Substitutions in a nanobody against a bacterial acetyltransferase

Our target is the bacterial [ribosomal protein bS18]-alanine N-acetyltransferase: MIIYREMVAFDLGAVQAMERAVYPDDAWSLAQFKEELAGVPRSRFYIVACEGQAIVGYAGIAITQDVADIHTLTVTPKYRRRGIGKELLRQIEGWAIEKGALSLMLEMRVENSEAEPLYEAAGYEAISERKHYYGTGVHAIIMKKMVHYEK

Our starting binder is this nanobody, numbered sequentially along its chain: QVQLQESGGGLVQPGGSLRLSCAASGFIFSSIIMGWFRQAPGKEREFVAASTLSGGVTNYADSVKGRFTISTDNAKNTVYLQMNSLNSGDTAVYYCAAGASFWRNWTNPESYLYWGQGTQVTVSS

The two are predicted to dock like this:
């Protein structure tokens, strides 16, 4: 049974350890996670997915005015393909919509394209790709989903 | 449209100081990181320093630690680079860059989507 709850500072040791395991070359630091939590609850929402005491996934989103940005969504490899990523996404989207977001956005590097099917299935569309100027390609895929309130 | 505008470059004697600034306009992300990179003629662009706009997280290249200080004015979307104890190895075009603070690996130029046109810093020989 997977439990979803708000991320708290006590979680950050375990979250950062998972971050290093999933992103061995470019993991967020503990300081970066602390910076992300500093905006909770006003402008940010961070959650963990747990099996028992073990954190198996996490996600976070921020809002500025009427645009929400998904900052991270990570599931440990052993727990993928069990709907955890979909549920994490649903909950952070729900928070942003409740906060008045008119659009939901994210950016991925090209190498991180394994996440793209999750977002496409959730109704996100790629809206641009950017190339870096100085001979090194920075290929970011920006995806966007519009929020429709008229019901 | 995001635009980055650097200023503060110039000619300085060895041991001297300069302060660079970079003002951002337009909105790109809910959470922004600003970075400084530099490029000497015939060299690859190299990381110098980066900071979140809040100033809560900073990173420096080893070659500038203790000599350069990055700071921010979040209300003005502006990042500063105070450069002290300059030497000839610091001569380069300095570029301001901006990206999302939630991207990983802030020392990699590929983590930055927007770049200024650069400002020349020359340390006289």
């Amino acid at each position: 049974m997977i439990i979803y709850r708000e991320m708290v500072a006590f979680d950050l040791g375990a979250v950062q350890a998972m971050e290093r395991a999933v992103y061995p070359d470019d993991a967020w630091s503990l300081a970066q996670f602390k910076e992300e939590l500093a905006g909770v609850p006003r402008s940010r929402f961070y959650i963990v997915a747990c099996e028992g005491q073990a954190i198996v996934g996490y996600a976070g989103i921020a809002i500025t005015q009427d645009v929400a940005d998904i900052h991270t969504l990570t599931v440990t490899p052993k727990y993928r393909r069990r709907g955890i990523g979909k549920e994490l996404l649903r909950q952070i989207e729900g928070w942003a919509i409740e906060k008045g977001a008119l659009s939901l956005m994210l950016e991925m590097r090209v190498e991180n394209s394994e996440a793209e099917p999750l977002y496409e299935a959730a109704g996100y569309e790629a809206i641009s790709e950017r190339k870096h100027y100085y001979g090194t390609g920075v290929h970011a895929i920006i995806m966007k989903k519009m929020v429709h309130y008229e019901k | 449209q995001v635009q980055l505008q650097e200023s503060g470059g110039g000619l300085v004697q060895p041991g001297g100081s300069l302060r660079l600034s970079c003002a951002a306009s337009g909105f790109i992300f809910s959470s922004i990181i600003m970075g400084w990179f530099r490029q000497a003629p015939g060299k690859e662009r190299e990381f110098v320093a980066a900071s979140t706009l809040s100033g809560g997280v900073t990173n420096y290249a080893d070659s500038v630690k203790g000599r350069f200080t990055i700071s921010t004015d979040n209300a003005k979307n502006t990042v500063y680079l105070q450069m002290n104890s300059l030497n000839s190895g610091d001569t380069a075009v300095y570029y301001c860059a901006a990206g999302a603070s939630f991207w990983r690996n802030w020392t990699n130029p590929e983590s930055y989507l927007y770049w200024g046109q650069g400002t020349q810093v020359t340390v006289s020989s």

Every structure here is computed, and every binding outcome is inferred from those structures rather than measured.

We begin with a candidate that combines Thr52Leu, Ser101Trp, Phe102Ile and Arg104Ser. The binder's Thr52 and Ser101 only graze the target, but Phe102, in CDR3, lies against target Trp28, Asp69 and His71, and Arg104 forms a salt bridge with target Glu19. Taken together, these substitutions worsen predicted binding. No reliable pose emerges, so we can only suspect the loss of the ring or the charge. The starting design remains our parent sequence.

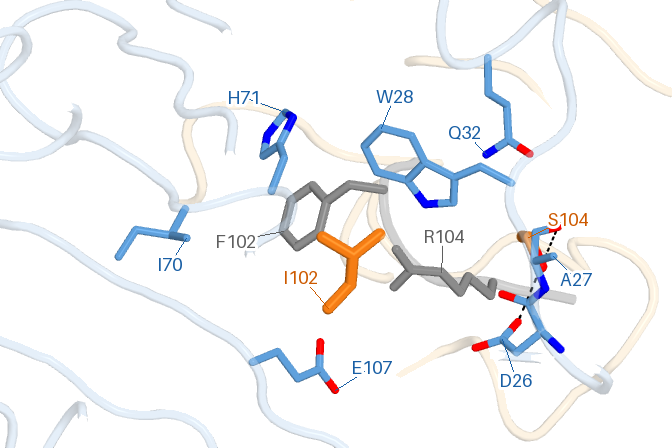
Arg104Ser and Phe102Ile, with old side chains in gray, new ones in orange, and target residues including Asp26, Trp28 and His71 in blue. These views use one predicted model apiece and draw its polar contacts as dashes; a bond that most other predictions lack is treated as absent in the text.

Now take Phe102Trp alone. Besides its packing, the phenylalanine hydrogen-bonds through its backbone to target Trp28. Introduced into this binder, the substitution is a predicted improvement. Tryptophan keeps the same partners, and its larger ring may fill the space among them better. Elsewhere, binder Thr52 settles against target Glu35, while hydrogen bonds to target Arg44 and Arg109 disappear. We carry Trp102 forward.

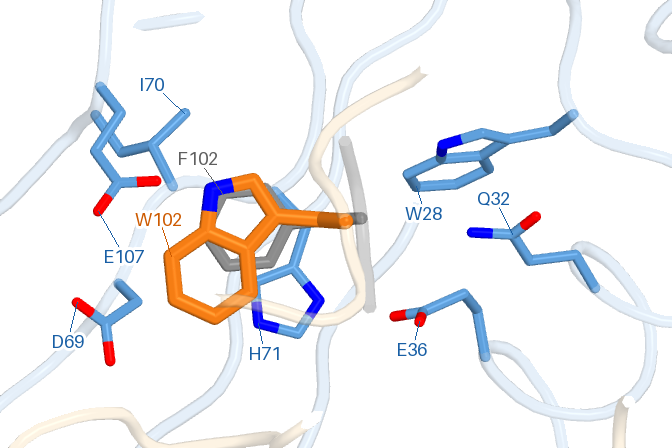
Phe102Trp among target Trp28, Asp69, His71 and Glu107.

The next candidate combines Ser30Ala, Thr52Trp, Arg104Trp and Tyr112Trp. In the parent sequence, Ser30 hydrogen-bonds to target Asp69 and His71, Thr52 to target Glu35, and Arg104 to target Thr72, while Tyr112 brushes target Arg130. Under these substitutions, the interface is expected to become far weaker. There is no dependable pose to inspect, though removing so many polar groups while adding bulk is a likely cause. We keep none of them.

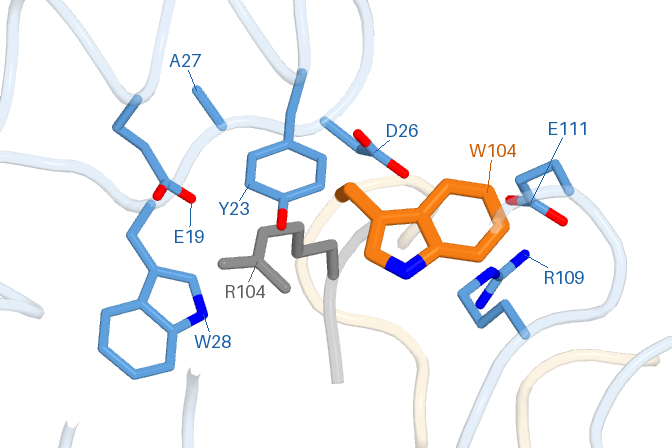
Arg104Trp, laid onto the earlier design's pose, near target Glu19, Tyr23, Asp26 and Trp28.

Leu113Trp changes a CDR3 residue that rests against target Arg130. The modelled interface afterwards is plausibly less stable. Tryptophan still meets Arg130 and also reaches target Ile142, so the contacts do not explain the decline. Touching more of the target is no guarantee of a gain, and Leu113 stays.

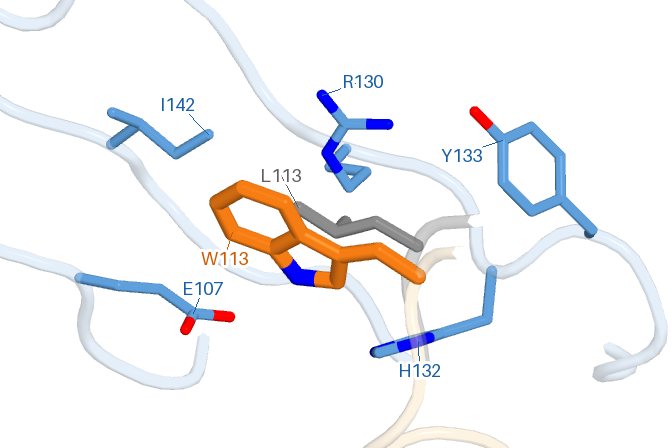
Leu113Trp beside target Arg130, Tyr133 and Ile142.

In CDR1, Ser30Trp replaces the serine that hydrogen-bonds to target Asp69 and His71. Here's what it does to this binder: it lowers predicted affinity. The candidate cannot be placed on the target with confidence. In this parent sequence, the small hydroxyl group probably supplies bonds that a bulky ring cannot reproduce, and the serine stays.

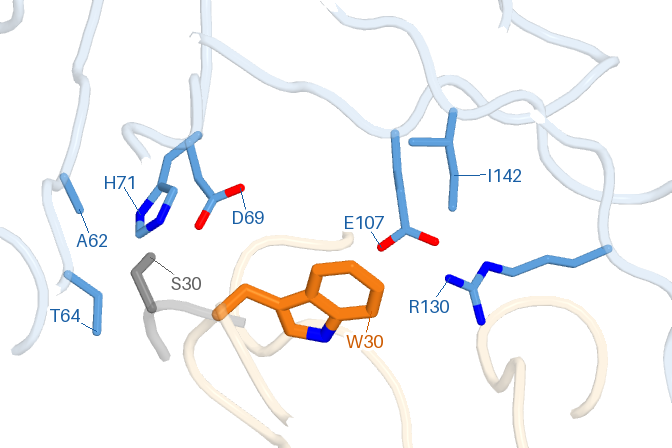
Ser30Trp near target Thr64, Asp69 and His71.

Ser30Leu exchanges that same hydrogen-bonding serine for an aliphatic residue. Compared with the parent sequence, it produces looser predicted binding. Leucine only skims target Asp69, and binder Asn105 loses touch with target Asp26. Since leucine and tryptophan both fall short here, the missing serine bonds are a reasonable common explanation. We set this candidate aside.

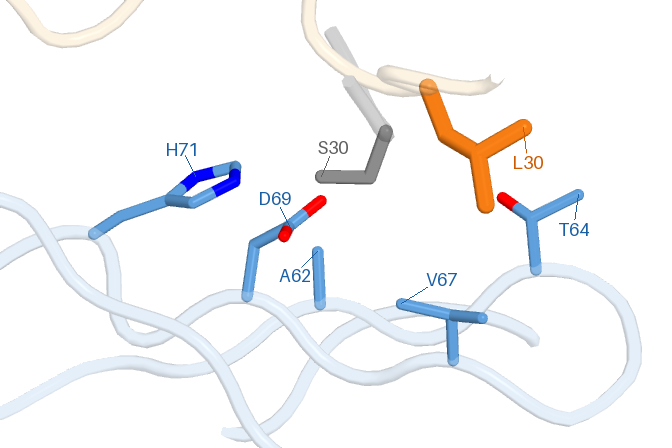
Ser30Leu near target Thr64, Val67, Asp69 and His71.

Next is Trp106Thr, which removes a CDR3 ring lying against target Gln32. Predicted binding holds at about the same level. Threonine finds no lasting partner on the target, which suggests that the ring's contact contributes little. With no clear gain, the parent sequence keeps Trp106.

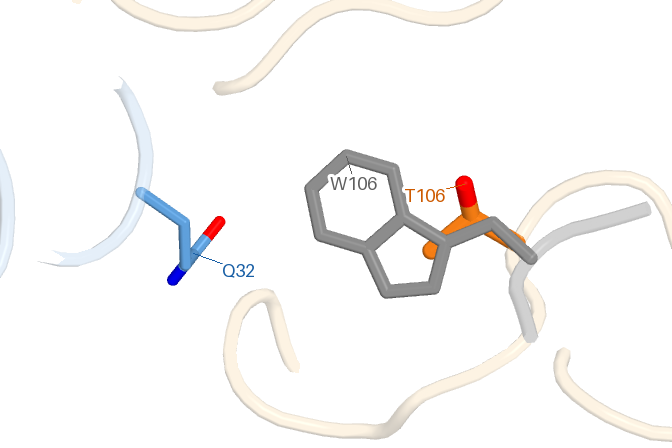
Trp106Thr beside target Gln32.

Ala100Lys puts a long, positively charged side chain at a CDR3 position with no consistent target contact. In this binder, it is an improvement for computed binding. Lysine only just reaches target Asp69, but its charge may suit the acidic neighborhood, which includes target Glu107. The benefit could also be indirect: binder Trp103 and Ser111 now meet target Tyr133, and Asn108 bonds to the backbone of target His132, although contacts with target Tyr134 and Asp26 are lost. Lys100 joins the parent sequence.

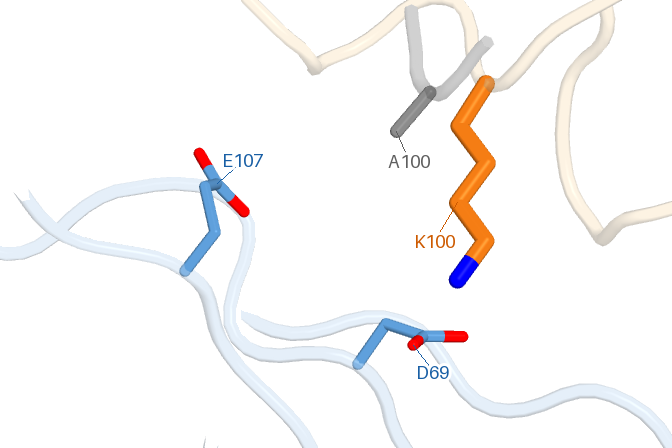
Ala100Lys with target Asp69 and Glu107.

Now consider Ser30Trp, Gly56Asn, Glu110Trp and Ser111Thr together. By this point, binder Ser30 makes only a backbone hydrogen bond to target Thr64. Gly56 lightly touches target Ala31 and Glu35, Glu110 grazes the target around Lys131, and Ser111 leans on target Tyr133. Under these substitutions, the interface is predicted to become stronger. Asn56 hydrogen-bonds to Glu35 as binder Thr52 lets go of it, and Trp110 lies against target His132. Trp30 and Thr111 have no stable target contact. Trp30 may be tolerable now because the serine's earlier bonds were already gone. We cannot credit any one substitution, and all four go forward.

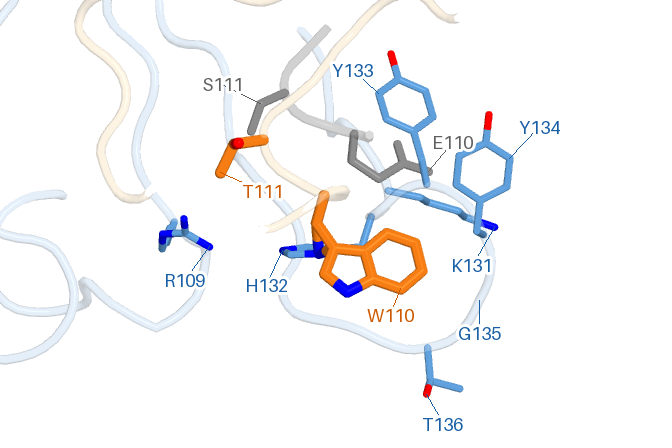
Glu110Trp and Ser111Thr along target Lys131, His132, Tyr133 and Tyr134.

Phe27Tyr adds a hydroxyl to a CDR1 ring that has no regular contact with the target. The modelled interface is plausibly as stable as before. Tyrosine finds no partner either, which probably explains the indifference, although nearby binder Phe29 now touches target Gln65. We retain Phe27.

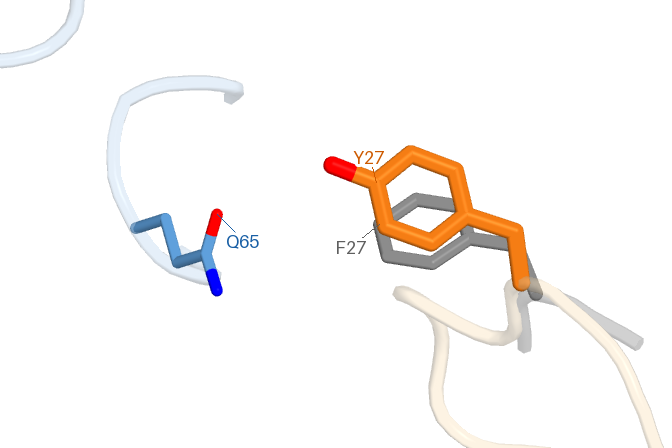
Phe27Tyr with target Gln65.

Another candidate combines Ser54His, Trp103Tyr, Arg104Asn and Tyr112Leu. Binder Ser54 hydrogen-bonds to target Glu35, Trp103 bonds to and rests on target Glu107, Arg104 pairs with target Glu19, and Tyr112 has no steady partner. What does this do to the binder? It sharply lowers predicted affinity. No trustworthy pose remains. Disturbing the partners of several target glutamates is a plausible cause, but we cannot separate the effects, and the parent sequence stands.

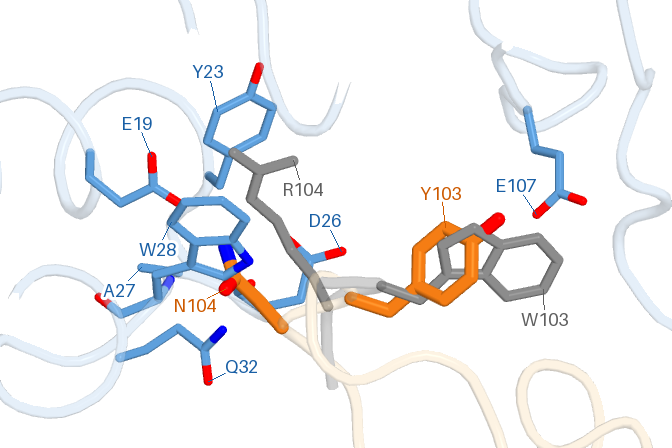
Arg104Asn and Trp103Tyr, laid onto the earlier design's pose, near target Glu19, Trp28 and Glu107.

Asn108Asp places a negative charge where the binder brushes target His132. Compared with the parent sequence, it produces roughly equivalent predicted binding. Aspartate hydrogen-bonds to His132, and binder Trp110 gains contact with target Arg130. Perhaps the cost of drawing a charged group out of water offsets these gains. Asn108 stays.

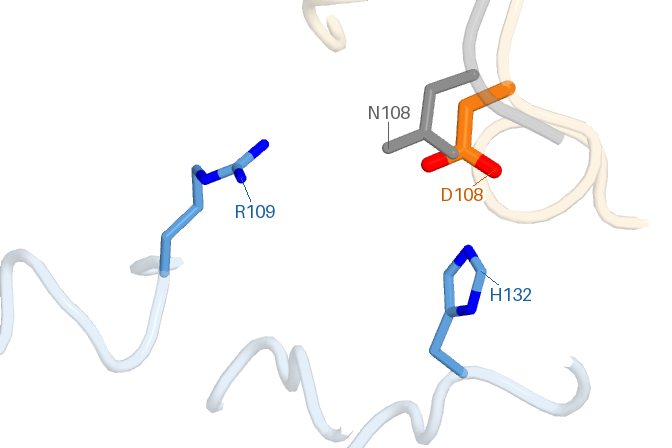
Asn108Asp near target Arg109 and His132.

We turn to Trp103Ala, which strips away the ring that packs against and hydrogen-bonds to target Glu107. Predicted binding improves. Alanine merely grazes target Trp28 and Tyr133, but binder Phe29 gains a backbone hydrogen bond to target Thr64, and Thr111 bonds to the backbone of Tyr133. Binder Trp106 leaves target Gln32. Removing bulk may let the surrounding loops seat more comfortably, and we carry Ala103 forward.

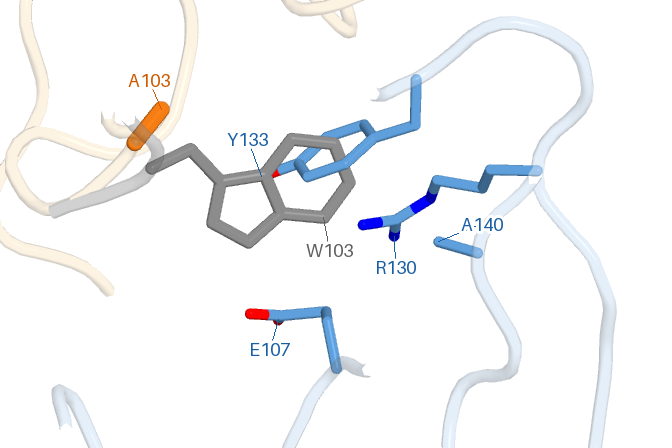
Trp103Ala among target Glu107, Arg130 and Tyr133.

In CDR2, Val57Thr swaps a methyl group for a hydroxyl on a residue nestled against target Ala31 and Glu35. The substitution is a setback for predicted binding. Threonine hydrogen-bonds to Glu35, as does binder Thr52, but the valine's packing goes, along with the bond from binder Asn56. Polar groups may simply be competing for one glutamate at the expense of a useful nonpolar contact. We keep Val57.

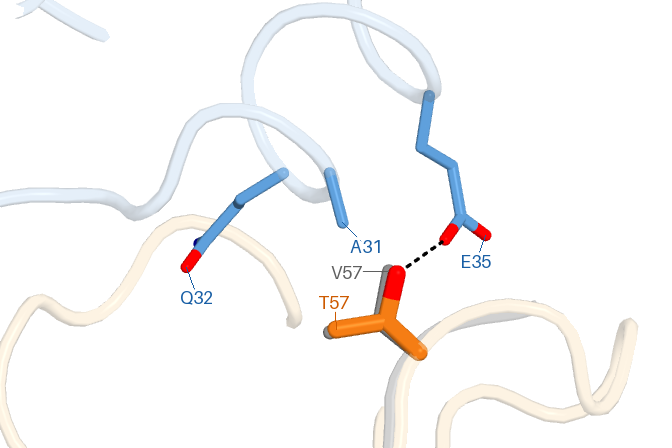
Val57Thr beside target Ala31, Gln32 and Glu35.

The next candidate brings together Phe29Gln, Ser31Trp, Asn56Tyr and Arg104Ile. Binder Phe29 contacts target Thr64 and Gln65, Ser31 hydrogen-bonds to target Arg44, Asn56 bonds to target Glu35, and Arg104 holds its salt bridge. Under these substitutions, the interface is expected to become much weaker. The binder has no convincing pose, possibly because contacts in all three CDRs are disturbed at once. None of the four is kept.

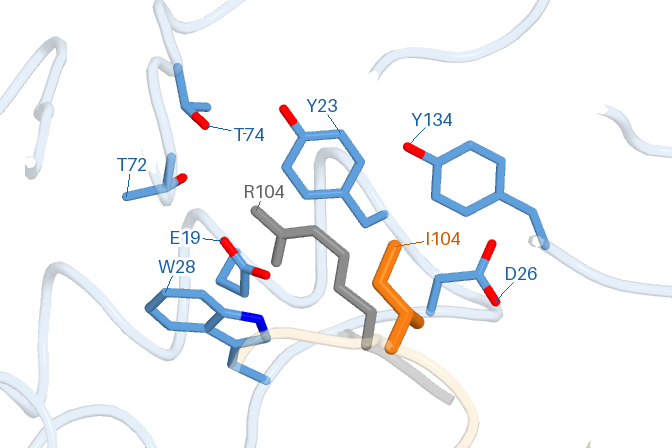
Arg104Ile among target Glu19, Tyr23, Asp26 and Thr72.

Ser101Gln lengthens a CDR3 residue whose backbone hydrogen-bonds to target Gln32. The computed interface afterwards is plausibly about as stable as before. Glutamine bonds to target Glu36 instead, while binder Val57 and Trp106 come to rest on Gln32. This looks like an even trade, and Ser101 remains.

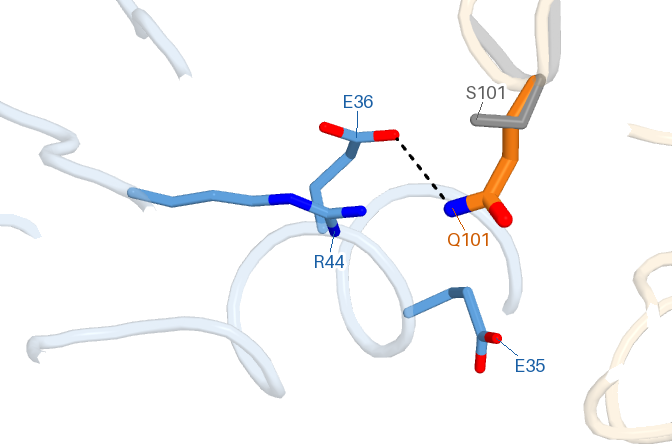
Ser101Gln near target Glu35, Glu36 and Arg44.

Now take Arg104Leu on its own. The arginine pairs with target Glu19, hydrogen-bonds to target Thr72, and lies along target Tyr23 and Asp26. Here's what the substitution does: it greatly lowers predicted affinity. Leucine touches Asp26 and target Tyr134 but can make neither polar interaction, and binder Trp102 loses a hydrogen bond to target Glu107. The site appears to need arginine's reach and charged tip, which also fits the combinations that put serine, tryptophan, asparagine or isoleucine here. Arg104 stays.

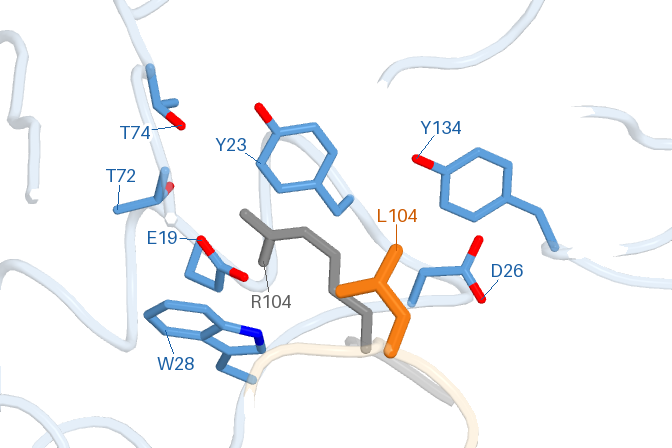
Arg104Leu among target Glu19, Asp26, Thr72 and Tyr134.

Thr111Phe replaces a residue that sits against target Tyr133 and hydrogen-bonds to its backbone. Compared with the parent sequence, it produces far looser predicted binding. Phenylalanine meets target Tyr133 and Tyr134, but the threonine's bond is gone. So are those from binder Asn108 to the backbone of target His132 and Tyr133, and from binder Trp102 to target Glu107. The ring probably pushes apart a closely fitted set of hydrogen bonds, and we keep Thr111.

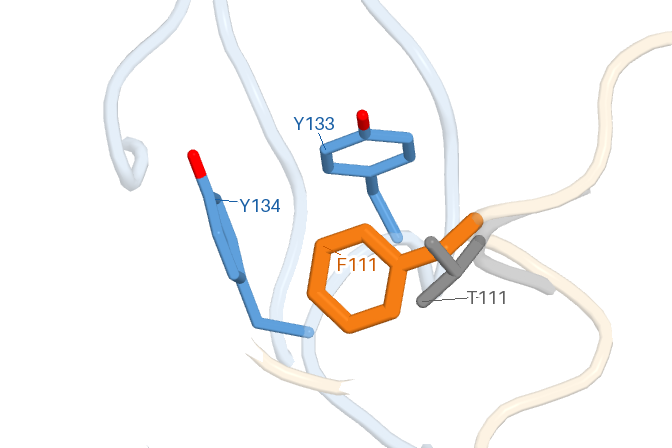
Thr111Phe beside target Tyr133 and Tyr134.

The best design overall therefore carries Ser30Trp, Gly56Asn, Ala100Lys, Phe102Trp, Trp103Ala, Glu110Trp and Ser111Thr. It is predicted to bind far better than the starting nanobody, and its interface is modelled with confidence.

Here is its sequence: QVQLQESGGGLVQPGGSLRLSCAASGFIFWSIIMGWFRQAPGKEREFVAASTLSGNVTNYADSVKGRFTISTDNAKNTVYLQMNSLNSGDTAVYYCAAGKSWARNWTNPWTYLYWGQGTQVTVSS

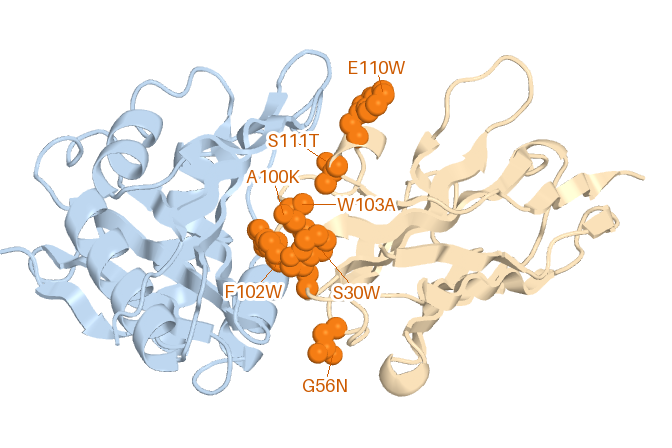
The whole final complex, with the target in pale blue, the binder in pale orange, and side chains that differ from the start as orange spheres.

So what does this target want from a binder? The predictions favor an interface carried by CDR3. They favor arginine at binder position 104, reaching target Glu19 and Thr72, and tryptophan at 102, against target Trp28, Asp69 and His71. Between them, small alanine is preferred to tryptophan at 103. Lysine suits position 100, where it ends up in a salt bridge with target Glu107, and compact polar residues at 108 and 111 suit the backbone of the target loop around Tyr133.

Around that core, the favored design keeps leucine at 113, valine at 57, and Ser54 and Asn56 as hydrogen-bond partners for target Glu35. Binder positions 27, 101 and 106 tolerate the substitutions tried, while the preference at 30 seems to depend on the rest of the sequence. The predictions argue against replacing Arg104, putting a large ring at 111 or 113, or trading the nonpolar contact at 57 for a hydroxyl.